# A nanobody interface with a bacterial anti-sigma factor antagonist

The starting design is a nanobody that sits against a largely helical surface of a bacterial anti-sigma factor antagonist, touching it with all three of its binding loops (CDR1, CDR2 and CDR3).

Starting nanobody: EVQLVESGGGLVQAGGSLRLSCVASGISIKGAVMAWYRQPPGNERDWVATILYSVTIYADSVKGRFTVSRDNAKNTLYLQMNSLEPEDTATYYCWDVMGDIWGQGTLVTVSS

Target: MQTKDNVQHTEHGPFSYKVLDKSAKDASGKDVNYSEVAVTGKLEFLSGSELEKNFCDIIELKSDRLVVNLKDVSFINSLGLNFLLNEYEKCQKKNIKFFISNTGSYVMKVFTITRLDTIFKLLKDGSECVGNS

Structure prediction before any mutation:
């Protein structure tokens, strides 16, 4: 499976992210497109700071599926959690299916104690976003 | 340094209402993940509700009867409890989830 090369690398304080256009085969073997945002570093914010654009604004015209890949995220603070929740809510308003993938043990513990695991769809691998759901 | 102080507990008849307060110091509750838990006499702490920035999540047993809110100017978290039942009798605690700080609790007794 080939990923599309429309990669944009952006730094924002203690983390950076890349936007990737991907596809995977669904259960029937059909290619389904999705967008991936691969985040690296510490997903944390100081009070009053925000990204100027939401991730789902970036992918609005290319796919109805957004996967936020947290494989390389080592830390997340309360404002970082709020950022992900705002992304989720904005995607819902735009009919974009929002998923989180590859969550490490620390971030998974944070999702569990905050109950965000009851809100976010959590995948082992981003290609699972094309499954029957 | 971080302190959470609950208040507003007391004795109330079934069907009544109470509002609990949790005053925070040492943190701003505006950006914090906060929760309410309760411990019935002789039992473990049970989850009541969690408030994240834009979302509040409730245990099934309290949905529609309890409401969490916050007043950022007073750095205070509230739990409004309506239609109280004897089963709601417990010590109620607020919790700074990410900081792992608990308040001392406030006792609510609901008489039948």

Residues are numbered sequentially along each chain, not by an antibody scheme. Every structure and every statement about binding here comes from computational prediction rather than measurement.

In the nanobody's CDR1, Val33 rests on target Thr114. In CDR3, Val97 lies against target Ile113 and Thr114, and Met98 against Leu81 and Val110. CDR2 covers a broad stretch: Leu52 meets target Leu116, Tyr53 meets Asn82, Val55 meets Leu85, and Ile57 meets Arg115 and Ile119, while Ser54 forms a hydrogen bond to Glu89. Trp47 of the nanobody framework also leans on target Arg115.

Each mutant is made from, and compared with, the best design so far, called the template.

## CDR2 and the target helices

Changing nanobody Tyr53 to Ile leaves predicted binding about the same. Isoleucine still lies against target Asn82, and its backbone now forms a hydrogen bond to that residue. The aromatic ring therefore seems dispensable in this setting. With no clear gain, the template keeps Tyr53.

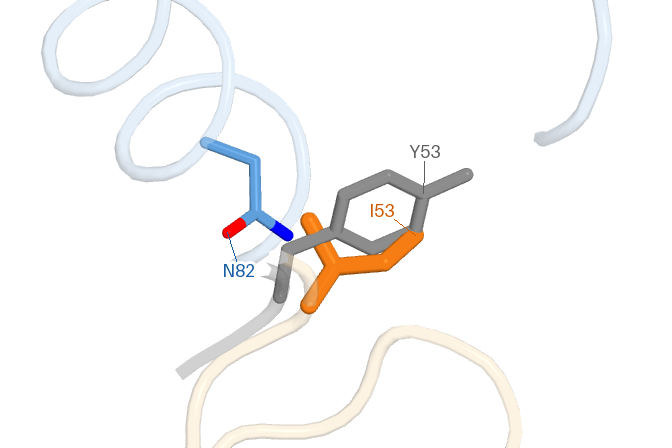
Tyr53 to Ile beside target Asn82, with the old side chain in gray, the new one in orange and the target in blue. In every panel, a dashed line is a polar contact in that particular model; a bond that most other predictions lack is treated as absent in the text.

Nanobody Thr50 to Ala is predicted to impair binding severely. Threonine only grazes target Thr114 and Arg115, yet the alanine mutant has no reliable bound pose. Such light contacts do not explain so large a loss, though threonine may help to shape the base of CDR2.

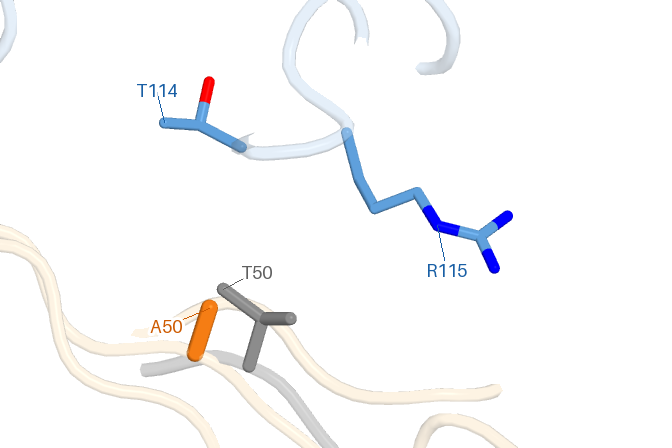
Thr50 to Ala, with target Thr114 and Arg115.

Replacing nanobody Leu52 with Gly also greatly impairs predicted binding. Leucine makes a hydrophobic contact with target Leu116, whereas the glycine mutant cannot be placed on the target with confidence. Glycine both removes the side chain and frees the backbone, and either effect could unsettle the loop.

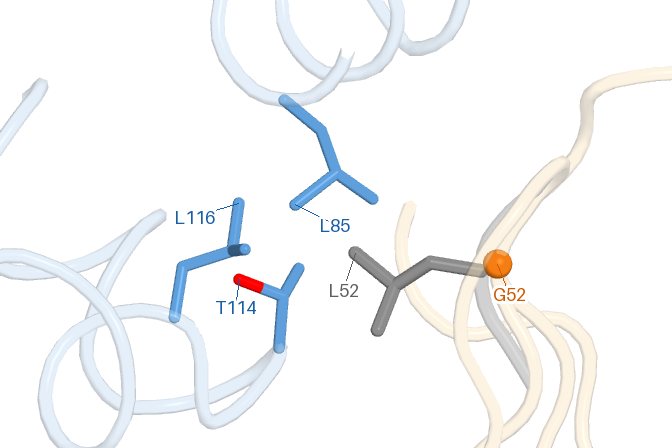
Leu52 to Gly, laid onto the template's pose, with target Leu85, Thr114 and Leu116.

With Ser54 to Tyr in the nanobody, modelled binding is sharply impaired. Serine's hydrogen bond to target Glu89 disappears, and tyrosine only brushes Asn82. Both side chains carry a hydroxyl, but tyrosine holds it at the end of a long, rigid ring, probably in the wrong place for the glutamate.

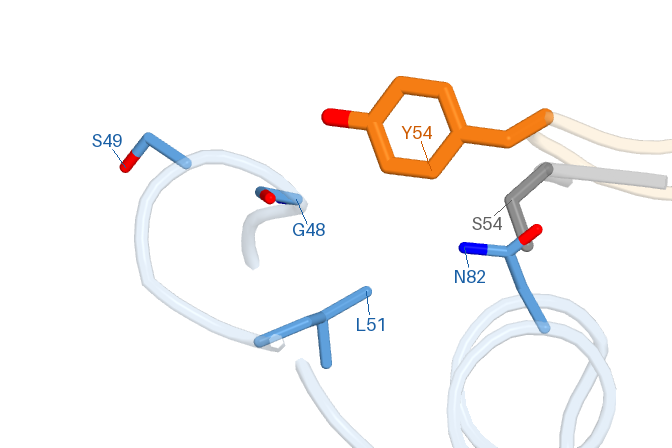
Ser54 to Tyr, with the old binder laid onto the new pose, near target Gly48, Ser49, Leu51 and Asn82.

## CDR1 and CDR3

The nanobody mutation Gly31 to Tyr is predicted to improve binding. Glycine scarcely reaches target Ser78, but tyrosine spreads across Gly48, Leu51 and Leu79, and its backbone forms a hydrogen bond to Asn82. A flat ring suits a patch made of leucines and a glycine, and covering this nonpolar surface probably accounts for the gain. This mutant becomes the template.

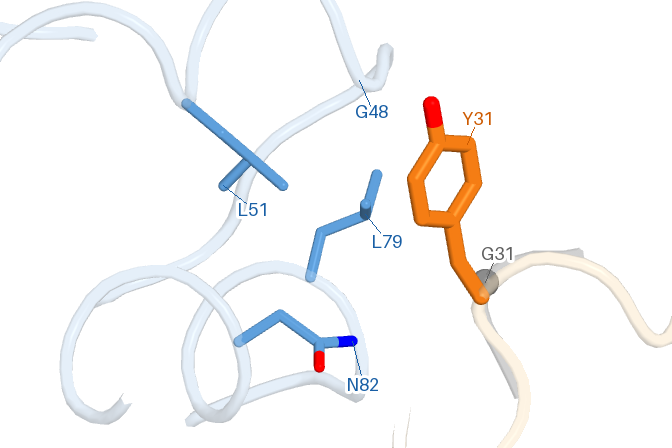
Gly31 to Tyr, with target Gly48, Leu51, Leu79 and Asn82.

In CDR3, Val97 to Glu is predicted to impair binding greatly. Valine sits against target Ile113 in this template, while glutamate makes only glancing contact with Ile113 and Thr114. A carboxylate is costly to withdraw from water, and an isoleucine offers it no compensating partner, which may add to the cost of the lost packing.

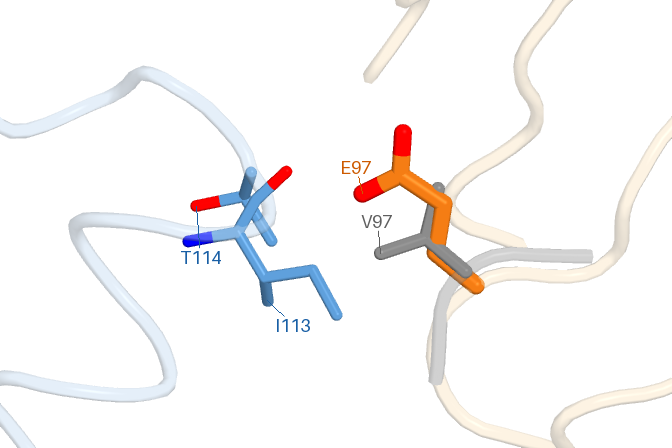
Val97 to Glu, with target Ile113 and Thr114.

## CDR2 and the neighboring CDR1

Nanobody Thr50 to Ser impairs predicted binding, though less drastically than alanine does in the starting design. Serine, like threonine, only skims target Thr114 and Arg115, so the contacts give no explanation. Since serine keeps the hydroxyl but lacks the methyl group, and alanine lacks both, each group may help to support the local structure.

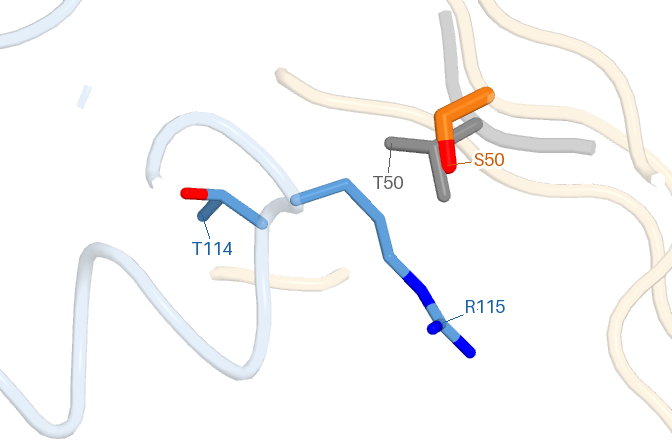
Thr50 to Ser, with target Thr114 and Arg115.

Shortening nanobody Leu52 to Ala is predicted to improve binding. Leucine's packing against target Leu116 gives way to faint contact with Leu85 and Leu116. Next door, however, nanobody Tyr53 gains packing against target Leu85 and Asn86 and a hydrogen bond to Asn86. The smaller side chain may let the loop settle against that helix without becoming as flexible as it would with glycine, although the glycine mutant also differs in lacking Tyr31. Ala52 joins Tyr31 in the template.

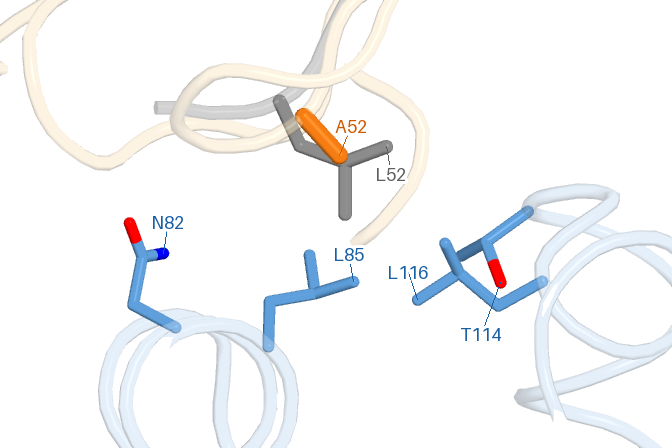
Leu52 to Ala, with target Asn82, Leu85, Thr114 and Leu116.

Combining Tyr31 to Phe with Tyr53 to Arg in the nanobody makes little difference to predicted binding. Phenylalanine keeps the contacts with target Gly48, Leu51 and Leu79 and the backbone hydrogen bond to Asn82, suggesting that the ring matters more than its hydroxyl. Arginine retains the contacts with target Leu85 and Asn86, gives up packing against Asn82 and forms a salt bridge with Glu89. The mutations may each be neutral or may offset one another, and neither is kept.

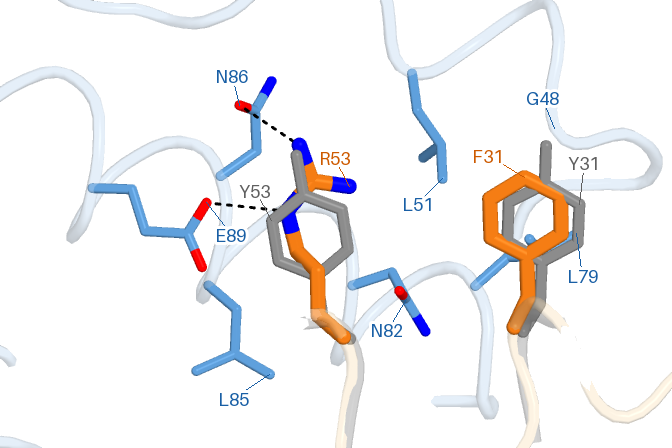
Tyr31 to Phe and Tyr53 to Arg, with target Gly48, Leu51, Leu79, Asn82, Leu85, Asn86 and Glu89.

## CDR3 at target Ile113 and Thr114

Nanobody Val97 to Gly is predicted to impair binding severely. Valine lies against both target Ile113 and Thr114, whereas glycine hardly reaches Ile113. Other loops shift too: despite some new contacts, nanobody Tyr31 loses target Leu51, and Tyr53 loses Leu85 and its hydrogen bond to Asn86. Valine appears to help set the position of the whole binder.

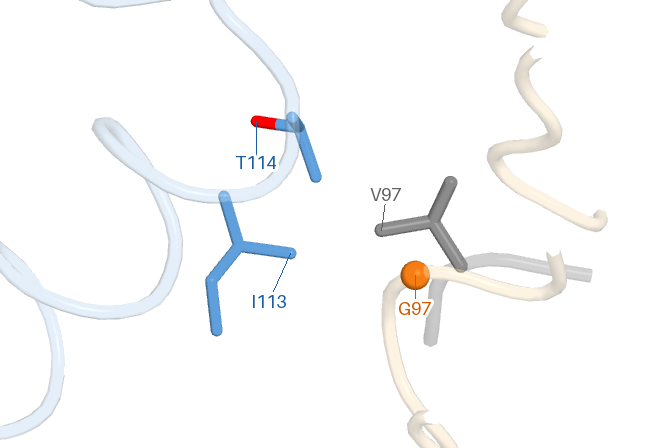
Val97 to Gly, with target Ile113 and Thr114.

Enlarging nanobody Val97 to Phe also impairs modelled binding, by a smaller margin. The ring reaches target Leu81 and Val110 and keeps Thr114, but leaves Ile113. Nanobody Val33 and Tyr37 gain contacts, while Tyr53 loses its hold on target Leu85 and Asn86. The extra bulk may tilt the nanobody at the expense of CDR2, so that new contacts in one place bring no net benefit.

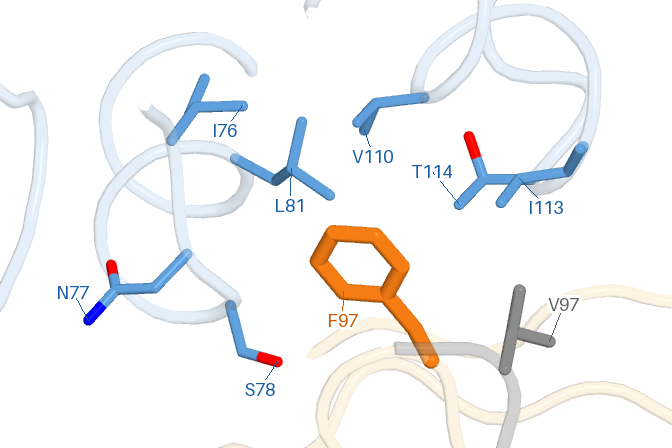
Val97 to Phe, with target residues including Leu81, Val110, Ile113 and Thr114.

## CDR1 and CDR2 along the helix from Ser78 to Glu89

Together, nanobody Tyr31 to Lys and Ala52 to Leu are predicted to impair binding. Lysine forms a hydrogen bond to target Ser47 but gives up the ring's contacts with Gly48, Leu51 and Leu79. Leucine regains target Leu116, while nanobody Tyr53 loses Asn86 and nanobody Trp95 loses Ile113. Each mutation removes a residue favored earlier, so both may contribute, but their shares cannot be separated.

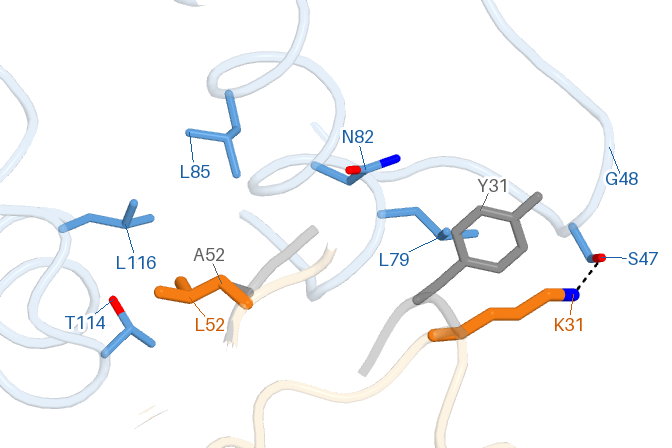
Tyr31 to Lys and Ala52 to Leu, with target residues including Ser47, Gly48, Leu79, Leu85 and Leu116.

The nanobody double mutant Val33 to Thr and Val97 to Thr shows greatly impaired binding in the prediction. Thr33 keeps the contact with target Thr114 and adds hydrogen bonding to Ser78, but Thr97 only grazes Ile113 and Thr114. Nanobody Tyr31 also loses target Leu51, and Tyr53 loses its hydrogen bond to Asn86. Threonine is close to valine in shape, so added polarity is a plausible cause, though it cannot be assigned to either position alone.

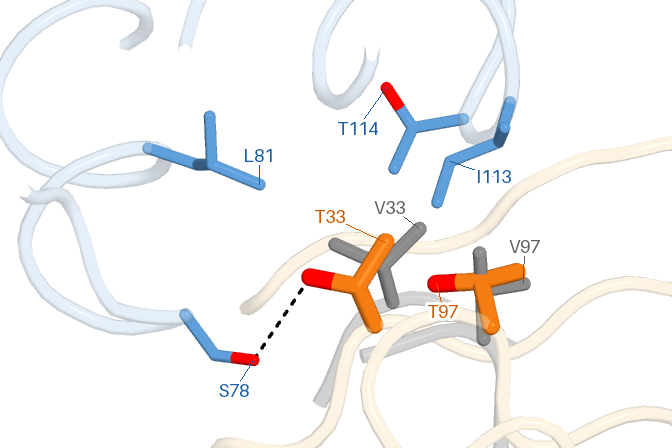
Val33 to Thr and Val97 to Thr, with target Ser78, Leu81, Ile113 and Thr114.

Changing nanobody Val33 to Lys is predicted to impair binding drastically. Valine fits against target Thr114, but no dependable pose emerges with lysine, so there are no new contacts to interpret. A long, charged side chain is probably hard to accommodate in the space that valine occupies.

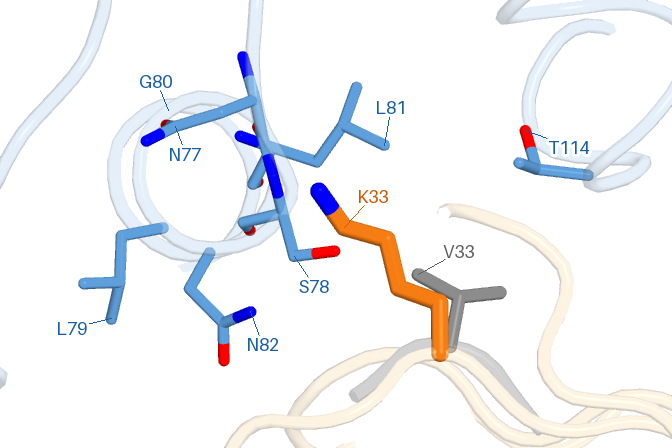
Val33 to Lys, laid onto the template's pose, with target residues including Ser78, Leu81, Asn82 and Thr114.

Pairing Tyr53 to Asn with Ser54 to Arg in the nanobody is predicted to improve binding. Asparagine keeps tyrosine's packing against target Asn82 and Leu85 and its hydrogen bond to Asn86, and adds hydrogen bonds to the side chain and backbone of Asn82. Where serine offers a hydrogen bond to target Glu89, arginine lies along that residue, forms a salt bridge with it and also bonds to Asn86. The pair seems to match the amides and the negative charge on this helix, although neither mutation is tested alone. Both are carried forward.

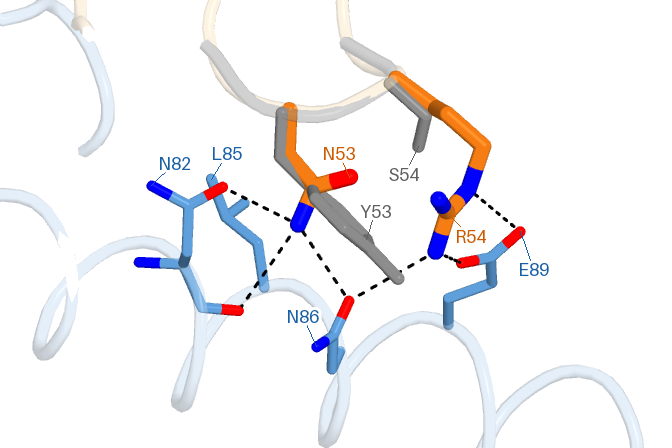
Tyr53 to Asn and Ser54 to Arg, with target Asn82, Leu85, Asn86 and Glu89.

## The whole interface

The best design overall carries Gly31 to Tyr, Leu52 to Ala, Tyr53 to Asn and Ser54 to Arg. Its interface is modelled with confidence, and it is predicted to bind far better than the starting nanobody.

Final nanobody: EVQLVESGGGLVQAGGSLRLSCVASGISIKYAVMAWYRQPPGNERDWVATIANRVTIYADSVKGRFTVSRDNAKNTLYLQMNSLEPEDTATYYCWDVMGDIWGQGTLVTVSS

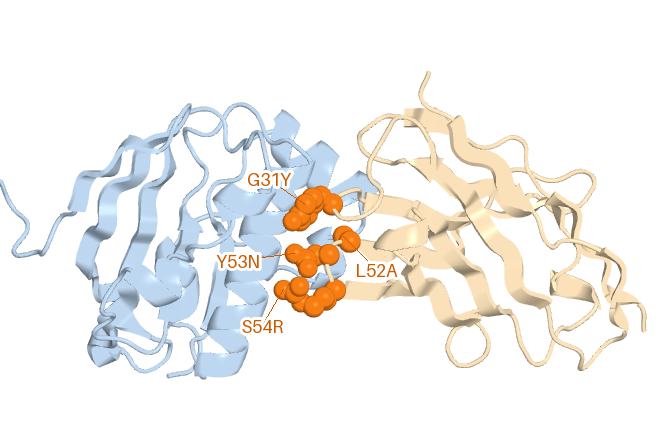
The final complex, with the target in pale blue, the nanobody in pale orange and the side chains that differ from the start as orange spheres.

Against this target, the predictions favor nonpolar packing beside a network of polar contacts. Nanobody position 31 calls for an aromatic ring over target Gly48, Leu51 and Leu79. Compact, nonpolar valines at positions 33 and 97 suit the surface at target Ile113 and Thr114. Along target Asn82, Asn86 and Glu89, the favored pairing is a hydrogen-bonding Asn53 with a positively charged Arg54, supported by a small Ala52 and an unchanged Thr50. Nanobody Trp47, Val55, Ile57, Trp95 and Met98 supply further packing, though their alternatives are untested.

The predictions argue against glycine at nanobody position 52 or 97, lysine at 33, glutamate or a bulky ring at 97, tyrosine at 54, and trimming Thr50. Above all, they favor side chains that fit their own patch of the target while leaving the other loops seated.